A minibinder for fast-type myosin-binding protein C

A tryptophan in a surface loop was the most distinctive residue of this site on fast-type myosin-binding protein C, a protein of skeletal muscle. A 75-residue minibinder was varied against it, each trial starting from the best design so far, called the working design. All structures and binding effects described here were computed, and experiments would be needed to confirm them.

Target sequence: GSSGSSGAEEPTGVFLKKPDSVSVETGKDAVVVAKVNGKELPDKPTIKWFKGKWLELGSKSGARFSFKESHNSASNVYTVELHIGKVVLGDRGYYRLEVKAKDTCDSCGFNIDVEAPR

Starting binder: QNYPFKFTMIFEVDGKIIDSVEEKAGPREVLRKKFKKELKKLRKKKGLSDKEYKRLLKQIDKNVDEMFAELAAAQ

Predicted structure:
């Protein structure tokens, strides 16, 4: 049995840190961050973000969407980010993050809640 | 209308993802056939049992219907 998980991240599959659900007001920016353990991967991973379960977000999803990836070679940790600028009510909902490298595949979901201020 | 996107099918057995396959959007029945073709490849690669294969066939049908429901809601 595992103990001492208080105040520390616990690895689950390939994720050191899964994306947290966020709440954001319309007109503000949303940023969702995850950390991926390169030690659990056979190669550099392919990262995909989805709106809903199935619809992949990409560079053609609109100028409001941007995607950042960085790699710390010392720790072998990938930091991956989804940025949504000037969020609208239509951006609310379920999102999915997928990590794949050769035969290794993992995925997790998160929610973006969007509120109109007033 | 002219929305460049892809669908990614997930194949799960007992709650574990065993593979994912992407295809560009297209007619529902064309996508269904493509994903079933990919499942046949996965069956050989992973040595899936008849039960696992049949469950994944049903999963494809359900997920394709969900994909098109999500697409309709996004338009």

In the starting complex, target Trp54 was surrounded by Phe7 and Ile10 from the binder's first strand and by Asn63, Glu66, Met67 and Glu70 from its second helix. The binder's second strand met a charged surface, where Asp19, Ser20 and Glu22 engaged target Lys100, Glu98 and Lys48, respectively.

Trial 1. Bearing leucine in place of Ile10, the binder was predicted to bind less strongly. The first-strand isoleucine had rested against target Trp54 and Arg96, and the variant could not be placed reliably. The two side chains differ only in branching, which suggested that shape mattered in this setting. Isoleucine stayed.

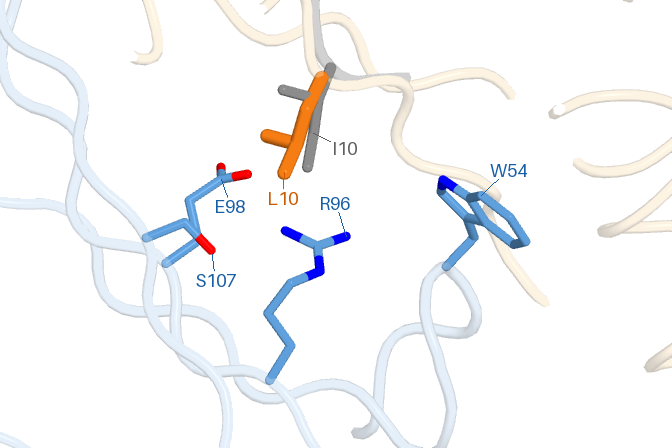
Leucine in place of binder Ile10 near target Trp54, Arg96, Glu98 and Ser107, with the old side chain gray, the new one orange and target residues blue. Only one of the repeated predictions is pictured each time, with dashes for its possible hydrogen bonds; the text follows the consensus of the predictions, so the two can differ.

Trial 2. Engineered into the working design, glycine in place of Pro4 and glutamate in place of Lys62 loosened predicted binding. The loop proline had only grazed target Lys60, and the second-helix lysine had no lasting partner on the target. The variant's placement was uncertain, and these sparse contacts did not explain the loss.

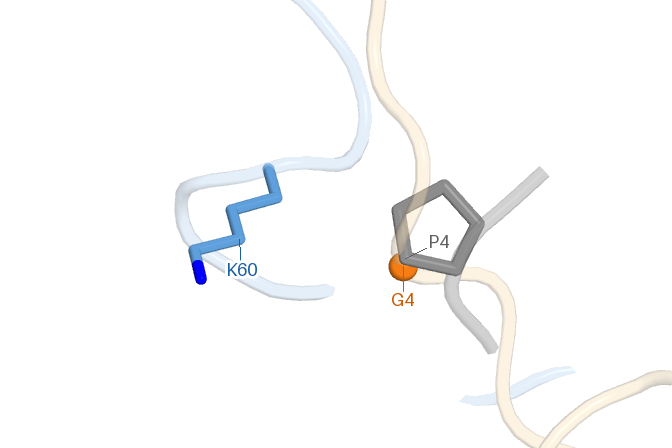
Glycine in place of binder Pro4, near target Lys60.

Trial 3. With tyrosine in place of Glu66 and phenylalanine in place of Leu71, computed affinity moved downward. On the second helix, Glu66 had formed a salt bridge with target Lys53 and a hydrogen bond to Trp54, while Leu71 had just reached target Leu55. No dependable complex emerged. Losing the charge pair was a plausible cause, although the bulkier phenylalanine could also have contributed.

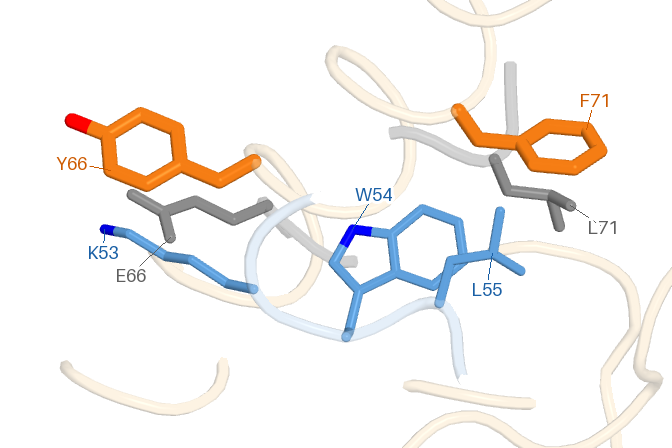
Tyrosine and phenylalanine in place of binder Glu66 and Leu71, near target Lys53, Trp54 and Leu55.

Trial 4. When the binder took tyrosine in place of Lys6 and leucine in place of Ile17, its complex was expected to form less readily. First-strand Lys6 had brushed target Trp54, Leu55 and Glu56, and second-strand Ile17 had lain against target Ser107. With the new arrangement unresolved, the lost charge and the altered branching both remained possible causes.

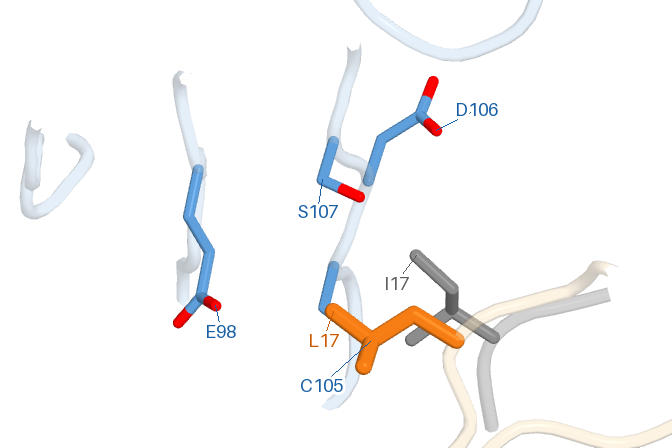
Leucine in place of binder Ile17, near target Glu98, Cys105, Asp106 and Ser107.

Trial 5. Carrying tyrosine in place of Pro4 and glutamate in place of Ile10, the binder was predicted to hold the target less strongly. It found no clear position. A carboxylate probably suited the space beside target Trp54 less well than a hydrocarbon, despite nearby Arg96, but its effect could not be separated from that of the loop substitution.

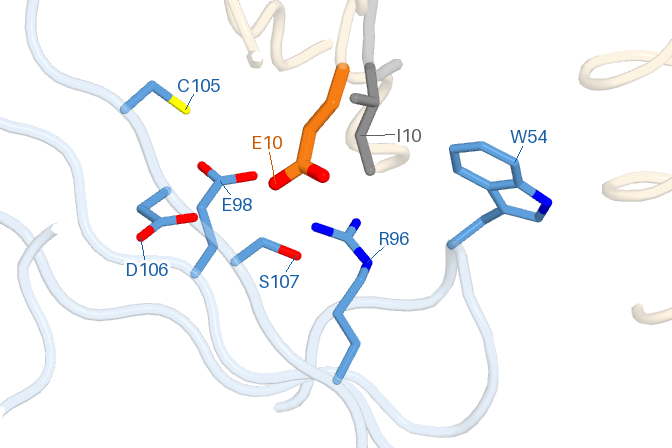
Glutamate in place of binder Ile10, overlaid on the earlier design's pose, near target Trp54, Arg96, Glu98 and Ser107.

Trial 6. Introduced into the working design, proline in place of Glu12 weakened modelled binding. This first-strand glutamate had made no persistent contact with the target, yet the variant lacked a well-defined binding mode. Proline restricts the backbone and has no amide hydrogen, so it may have disturbed the binder's own strand.

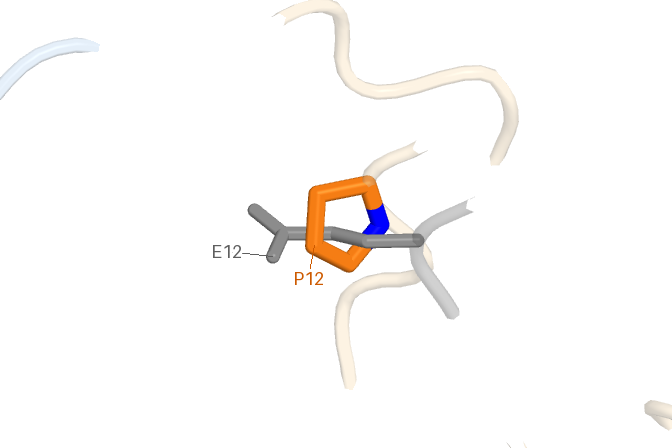
Proline in place of binder Glu12, with no target residue close enough to be drawn.

Trial 7. With lysine in place of Glu70, predicted affinity fell. From the second helix, the glutamate had nestled against the target loop from Gly52 to Leu55, hydrogen bonding to the backbone of Lys53 and Trp54. A carboxylate can accept hydrogen bonds from backbone amides and lysine's ammonium group cannot, which may be why the variant could not be positioned with confidence.

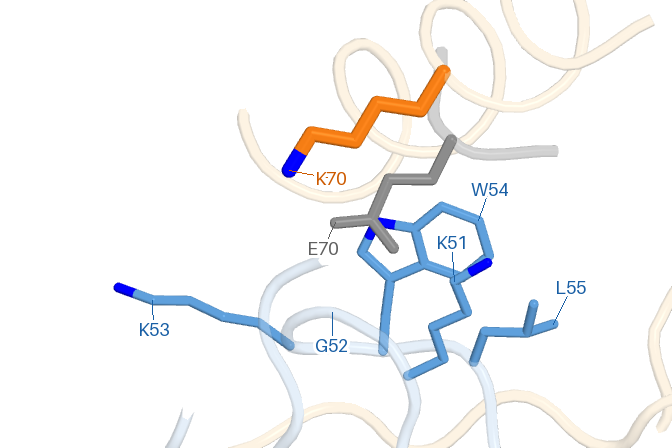
Lysine in place of binder Glu70, near target Lys51 through Leu55.

Trial 8. Given valine in place of Pro4 and aspartate in place of Glu70, the binder was expected to form its complex less readily. Its placement was uncertain. Aspartate kept the charge but, being one methylene shorter, may have fallen short of the target loop's backbone. The valine in the binder's loop could also have been responsible. The starting sequence remained the working design.

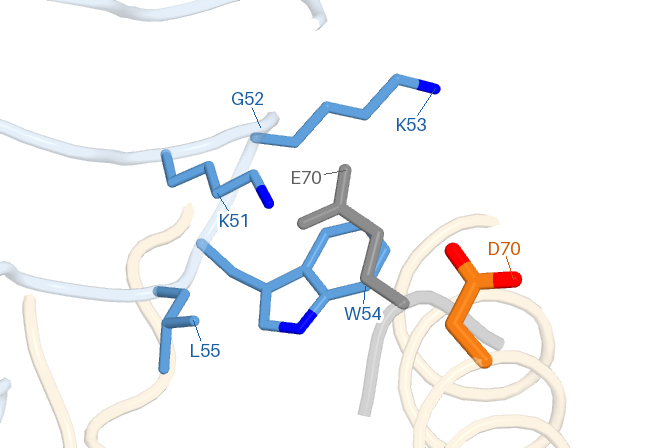
Aspartate in place of binder Glu70, near target Lys51 through Leu55.

Trial 9. Bearing glycine in place of Pro4 and serine in place of Thr8, the binder was predicted to bind far more strongly. First-strand Ser8 kept threonine's packing against target Phe50 and added a main-chain hydrogen bond with the backbone of Trp54. Gly4 still only skimmed target Lys60, but binder Lys6 now lay against target Glu56, and binder Ile17 against target Asp106. A smaller side chain and a freer loop may have let the strand settle closer, though neither substitution was tested alone. Both were carried forward.

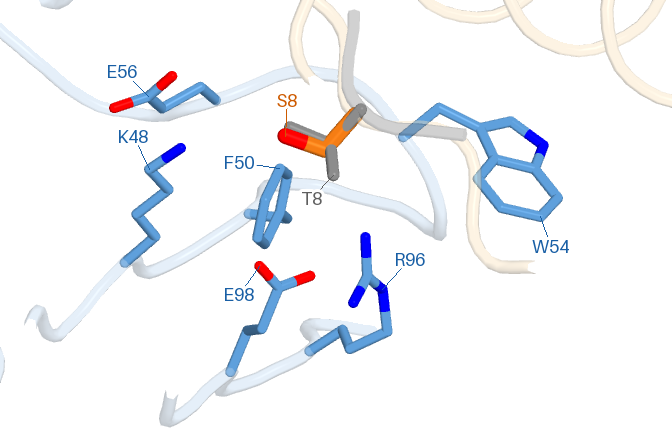
Serine in place of binder Thr8, near target Lys48, Phe50, Trp54, Glu56 and Arg96.

Trial 10. Built into the working design, tyrosine in place of Phe5 left predicted binding about the same. Either ring at this loop position leaned on target Leu55, and the added hydroxyl found no evident partner. Binder Ile10 picked up packing against target Arg96 without clear benefit, and the substitution was not kept.

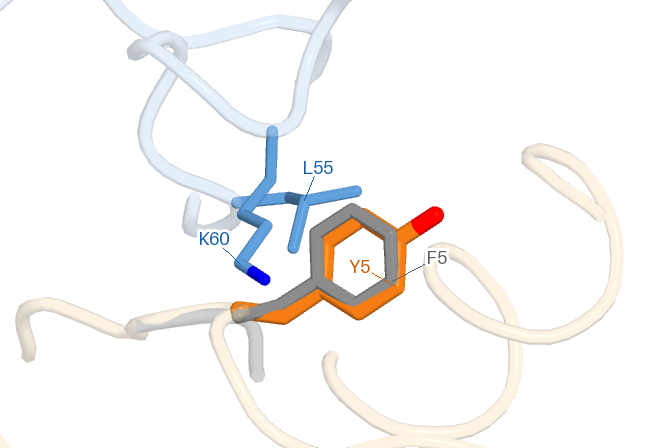
Tyrosine in place of binder Phe5, near target Leu55 and Lys60.

Trial 11. With leucine in place of Ile10, computed affinity moved upward. Isoleucine had packed against target Trp54, whereas leucine reached Arg96 and Ser107. The same substitution had been unfavorable in trial 1, so Gly4 and Ser8 had perhaps reseated the strand in a way that suited leucine's shape. Leu10 joined the working design.

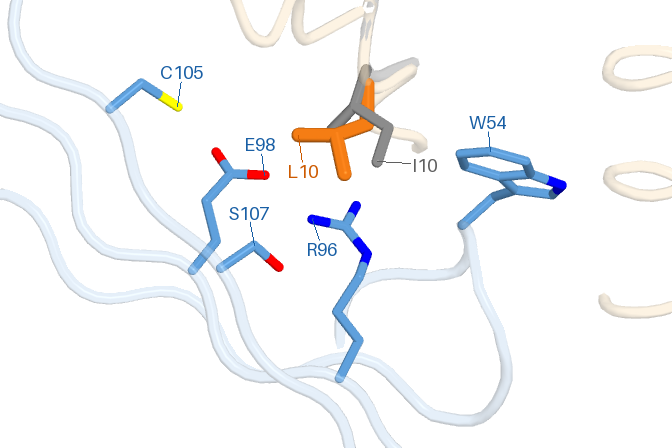
Leucine in place of binder Ile10, near target Trp54, Arg96, Glu98, Cys105 and Ser107.

Trial 12. When the binder received tyrosine in place of Phe5 and methionine in place of Phe68, its complex was predicted to form more readily. Tyr5 kept the contact with target Leu55 and extended to Lys60. Neither residue at position 68 steadily touched the target, so any effect there probably came through the binder's own packing around the second helix. Tyrosine alone had made little difference in trial 10, but that preceded Leu10, leaving the credit unresolved. Both substitutions were retained.

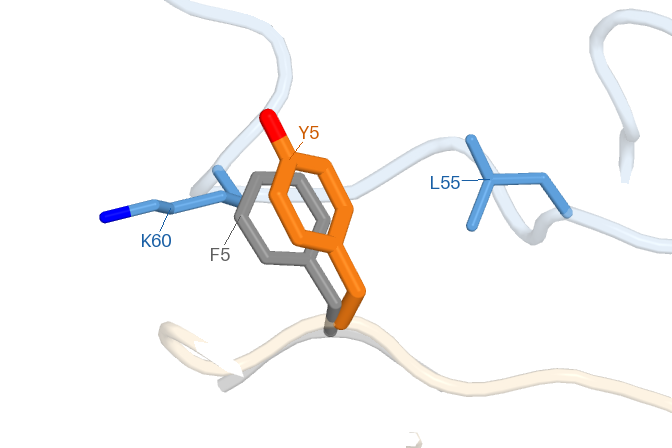
Tyrosine in place of binder Phe5, beside target Leu55 and Lys60.

Trial 13. Carrying threonine in place of Leu10 and aspartate in place of Glu22, the binder was expected to bind less strongly. Leucine had by now packed against target Trp54, Arg96 and Ser107, while threonine made only glancing contacts. Second-strand Asp22 preserved the salt bridge to target Lys48, but its like-charged neighbor on the target changed from Glu56 to Glu98. Thinner nonpolar packing was a likely cause, though the shifted carboxylate may have shared in it. Neither was kept.

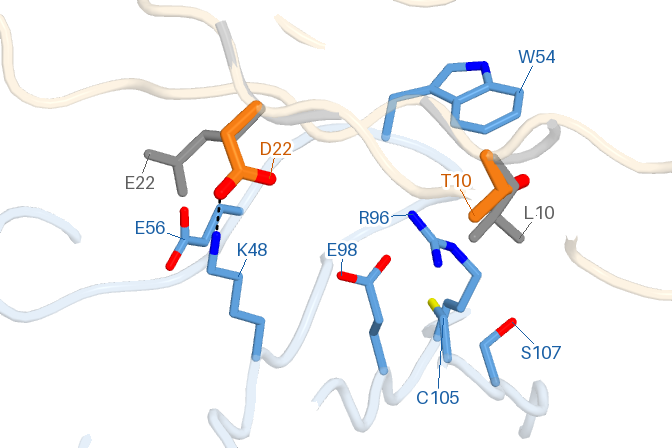
Threonine and aspartate in place of binder Leu10 and Glu22, near target Lys48, Trp54, Glu56, Arg96, Glu98 and Ser107.

Trial 14. Engineered into the working design, arginine in place of Lys6 and lysine in place of Ser8 greatly loosened predicted binding. These first-strand residues had paired backbone to backbone with target Glu56 and Trp54, respectively, and the Ser8 backbone had also bonded to target Arg96. The variant had no reliable placement. A long cation at position 8 may have crowded target Phe50 or repelled Arg96, although the arginine's part was unknown.

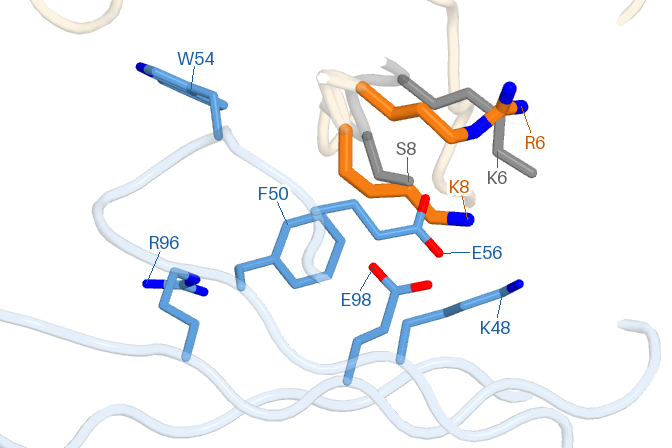
Arginine and lysine in place of binder Lys6 and Ser8, near target Lys48, Phe50, Trp54, Glu56 and Arg96.

Trial 15. With glutamate in place of Lys45, modelled affinity moved neither clearly up nor down. The first-helix lysine had formed a salt bridge with target Asp103, and glutamate found no regular partner. That bridge apparently contributed little, as is common for ion pairs open to water. Lysine stayed.

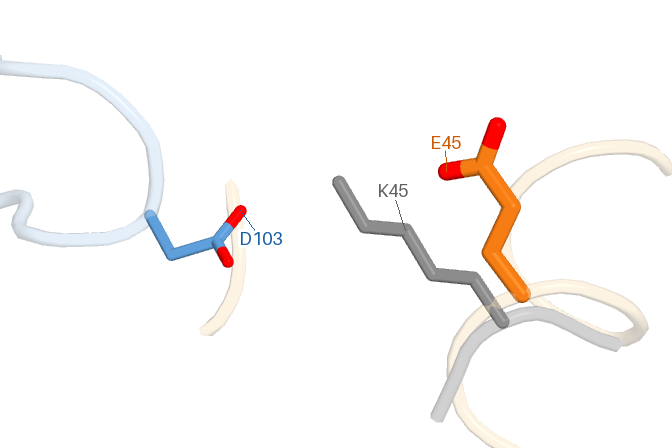
Glutamate in place of binder Lys45, near target Asp103.

Trial 16. Given arginine in place of Ser20, the binder was predicted to form its complex far less readily. The second-strand serine had hydrogen bonded to target Glu98 and, through its backbone, to Lys100. Arginine might in principle have paired with Glu98, but no trustworthy arrangement appeared. It was probably too large for this close approach, and it brought positive charge near target Lys48 and Lys100.

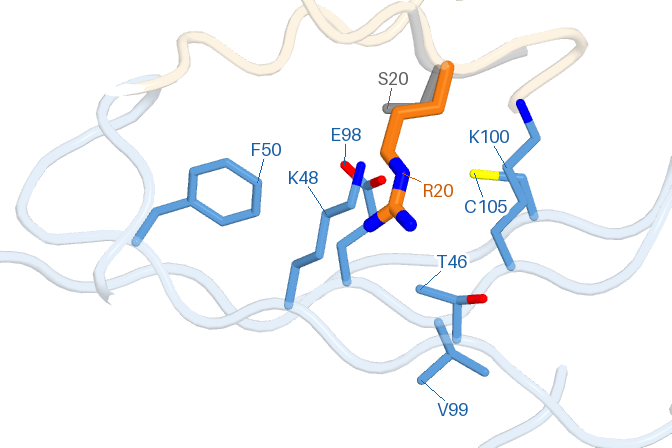
Arginine in place of binder Ser20, overlaid on the earlier design's pose, near target Lys48, Phe50, Glu98 and Lys100.

Trial 17. Bearing glutamate in place of Asp19, the binder was expected to bind with roughly unchanged strength. The second-strand salt bridge to target Lys100 survived, suggesting that the flexible lysine accommodated either acid. Binder Leu10 lost its packing against target Ser107 at no evident cost. Aspartate was retained.

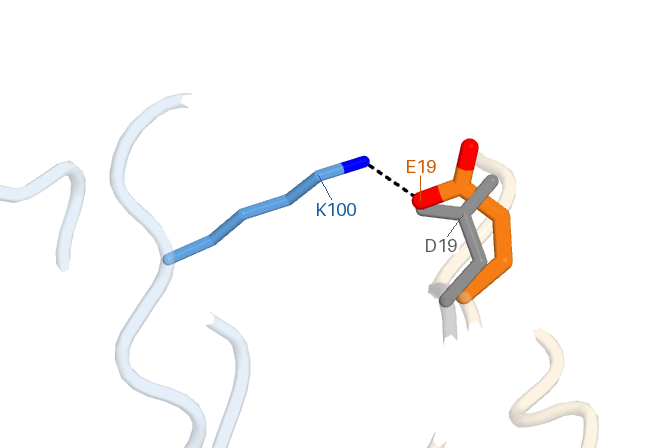
Glutamate in place of binder Asp19, near target Lys100.

Trial 18. Introduced into the working design, glutamate in place of Tyr5 weakened computed binding. The loop traded packing against target Leu55 and Lys60 for a salt bridge with Lys60. Binder Gln1 gained hydrogen bonds to target Arg64 and the Ser61 backbone, and binder Tyr3 met target Lys51. However, binder Leu10 lost its packing against target Trp54 and Ser107, and binder Glu66 its hydrogen bond to Trp54. The peripheral gains seemingly did not repay the losses at the center, and tyrosine stayed.

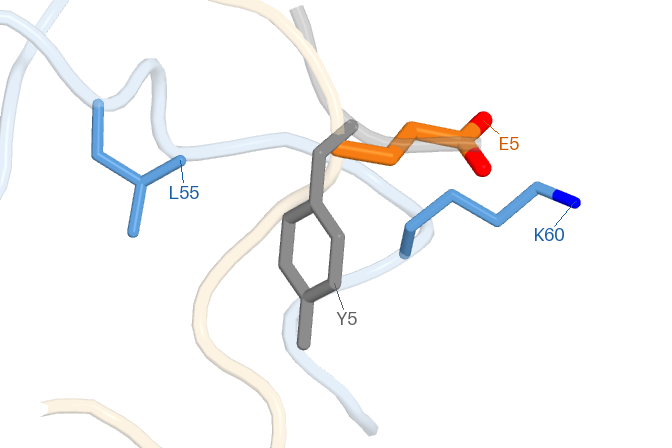
Glutamate in place of binder Tyr5, near target Leu55 and Lys60.

The best design overall came from trial 12 and differed from the start by Gly4, Tyr5, Ser8, Leu10 and Met68. Its interface was modelled with confidence, and its predicted binding was far stronger than that of the starting binder.

Final binder: QNYGYKFSMLFEVDGKIIDSVEEKAGPREVLRKKFKKELKKLRKKKGLSDKEYKRLLKQIDKNVDEMMAELAAAQ

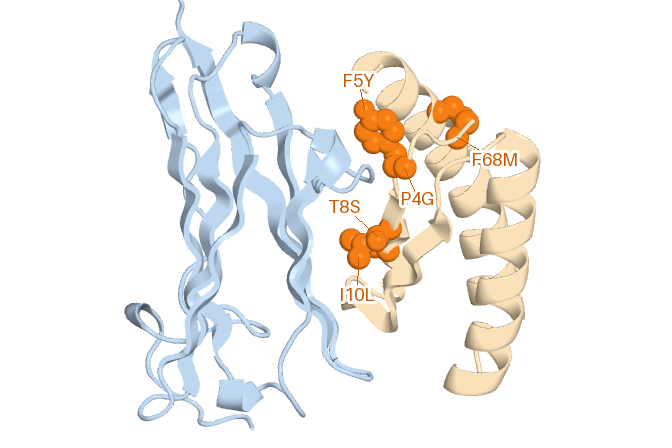
The whole final complex, with the target pale blue, the binder pale orange and the side chains that differ from the start as orange spheres.

Taken together, the predictions favored a binder that enclosed target Trp54 between a strand and a helix. The strand paired with the target backbone at binder positions 6 and 8, and did best with a small serine at 8 together with glycine at 4. In that setting, leucine was preferred at 10 and an aromatic ring at 5. On the helix, the favored designs kept Glu70 against the target loop's backbone and Glu66 beside target Lys53. Binder Phe7, Asn63 and Met67 completed the enclosure but were never varied.

Along the second strand, the favored designs had Ile17, a small hydrogen-bonding residue at 20, and acids at 19 and 22 facing target lysines. Either acid served at 19, and the salt bridge from binder position 45 appeared dispensable. The predictions argued against arginine at 20, lysine at 70, proline at 12 and glutamate at 5, and, on the weaker evidence of paired substitutions, against a long cation at 8 or a polar residue at 10. Above all, they favored close fit around the tryptophan over extra polar contacts at the rim.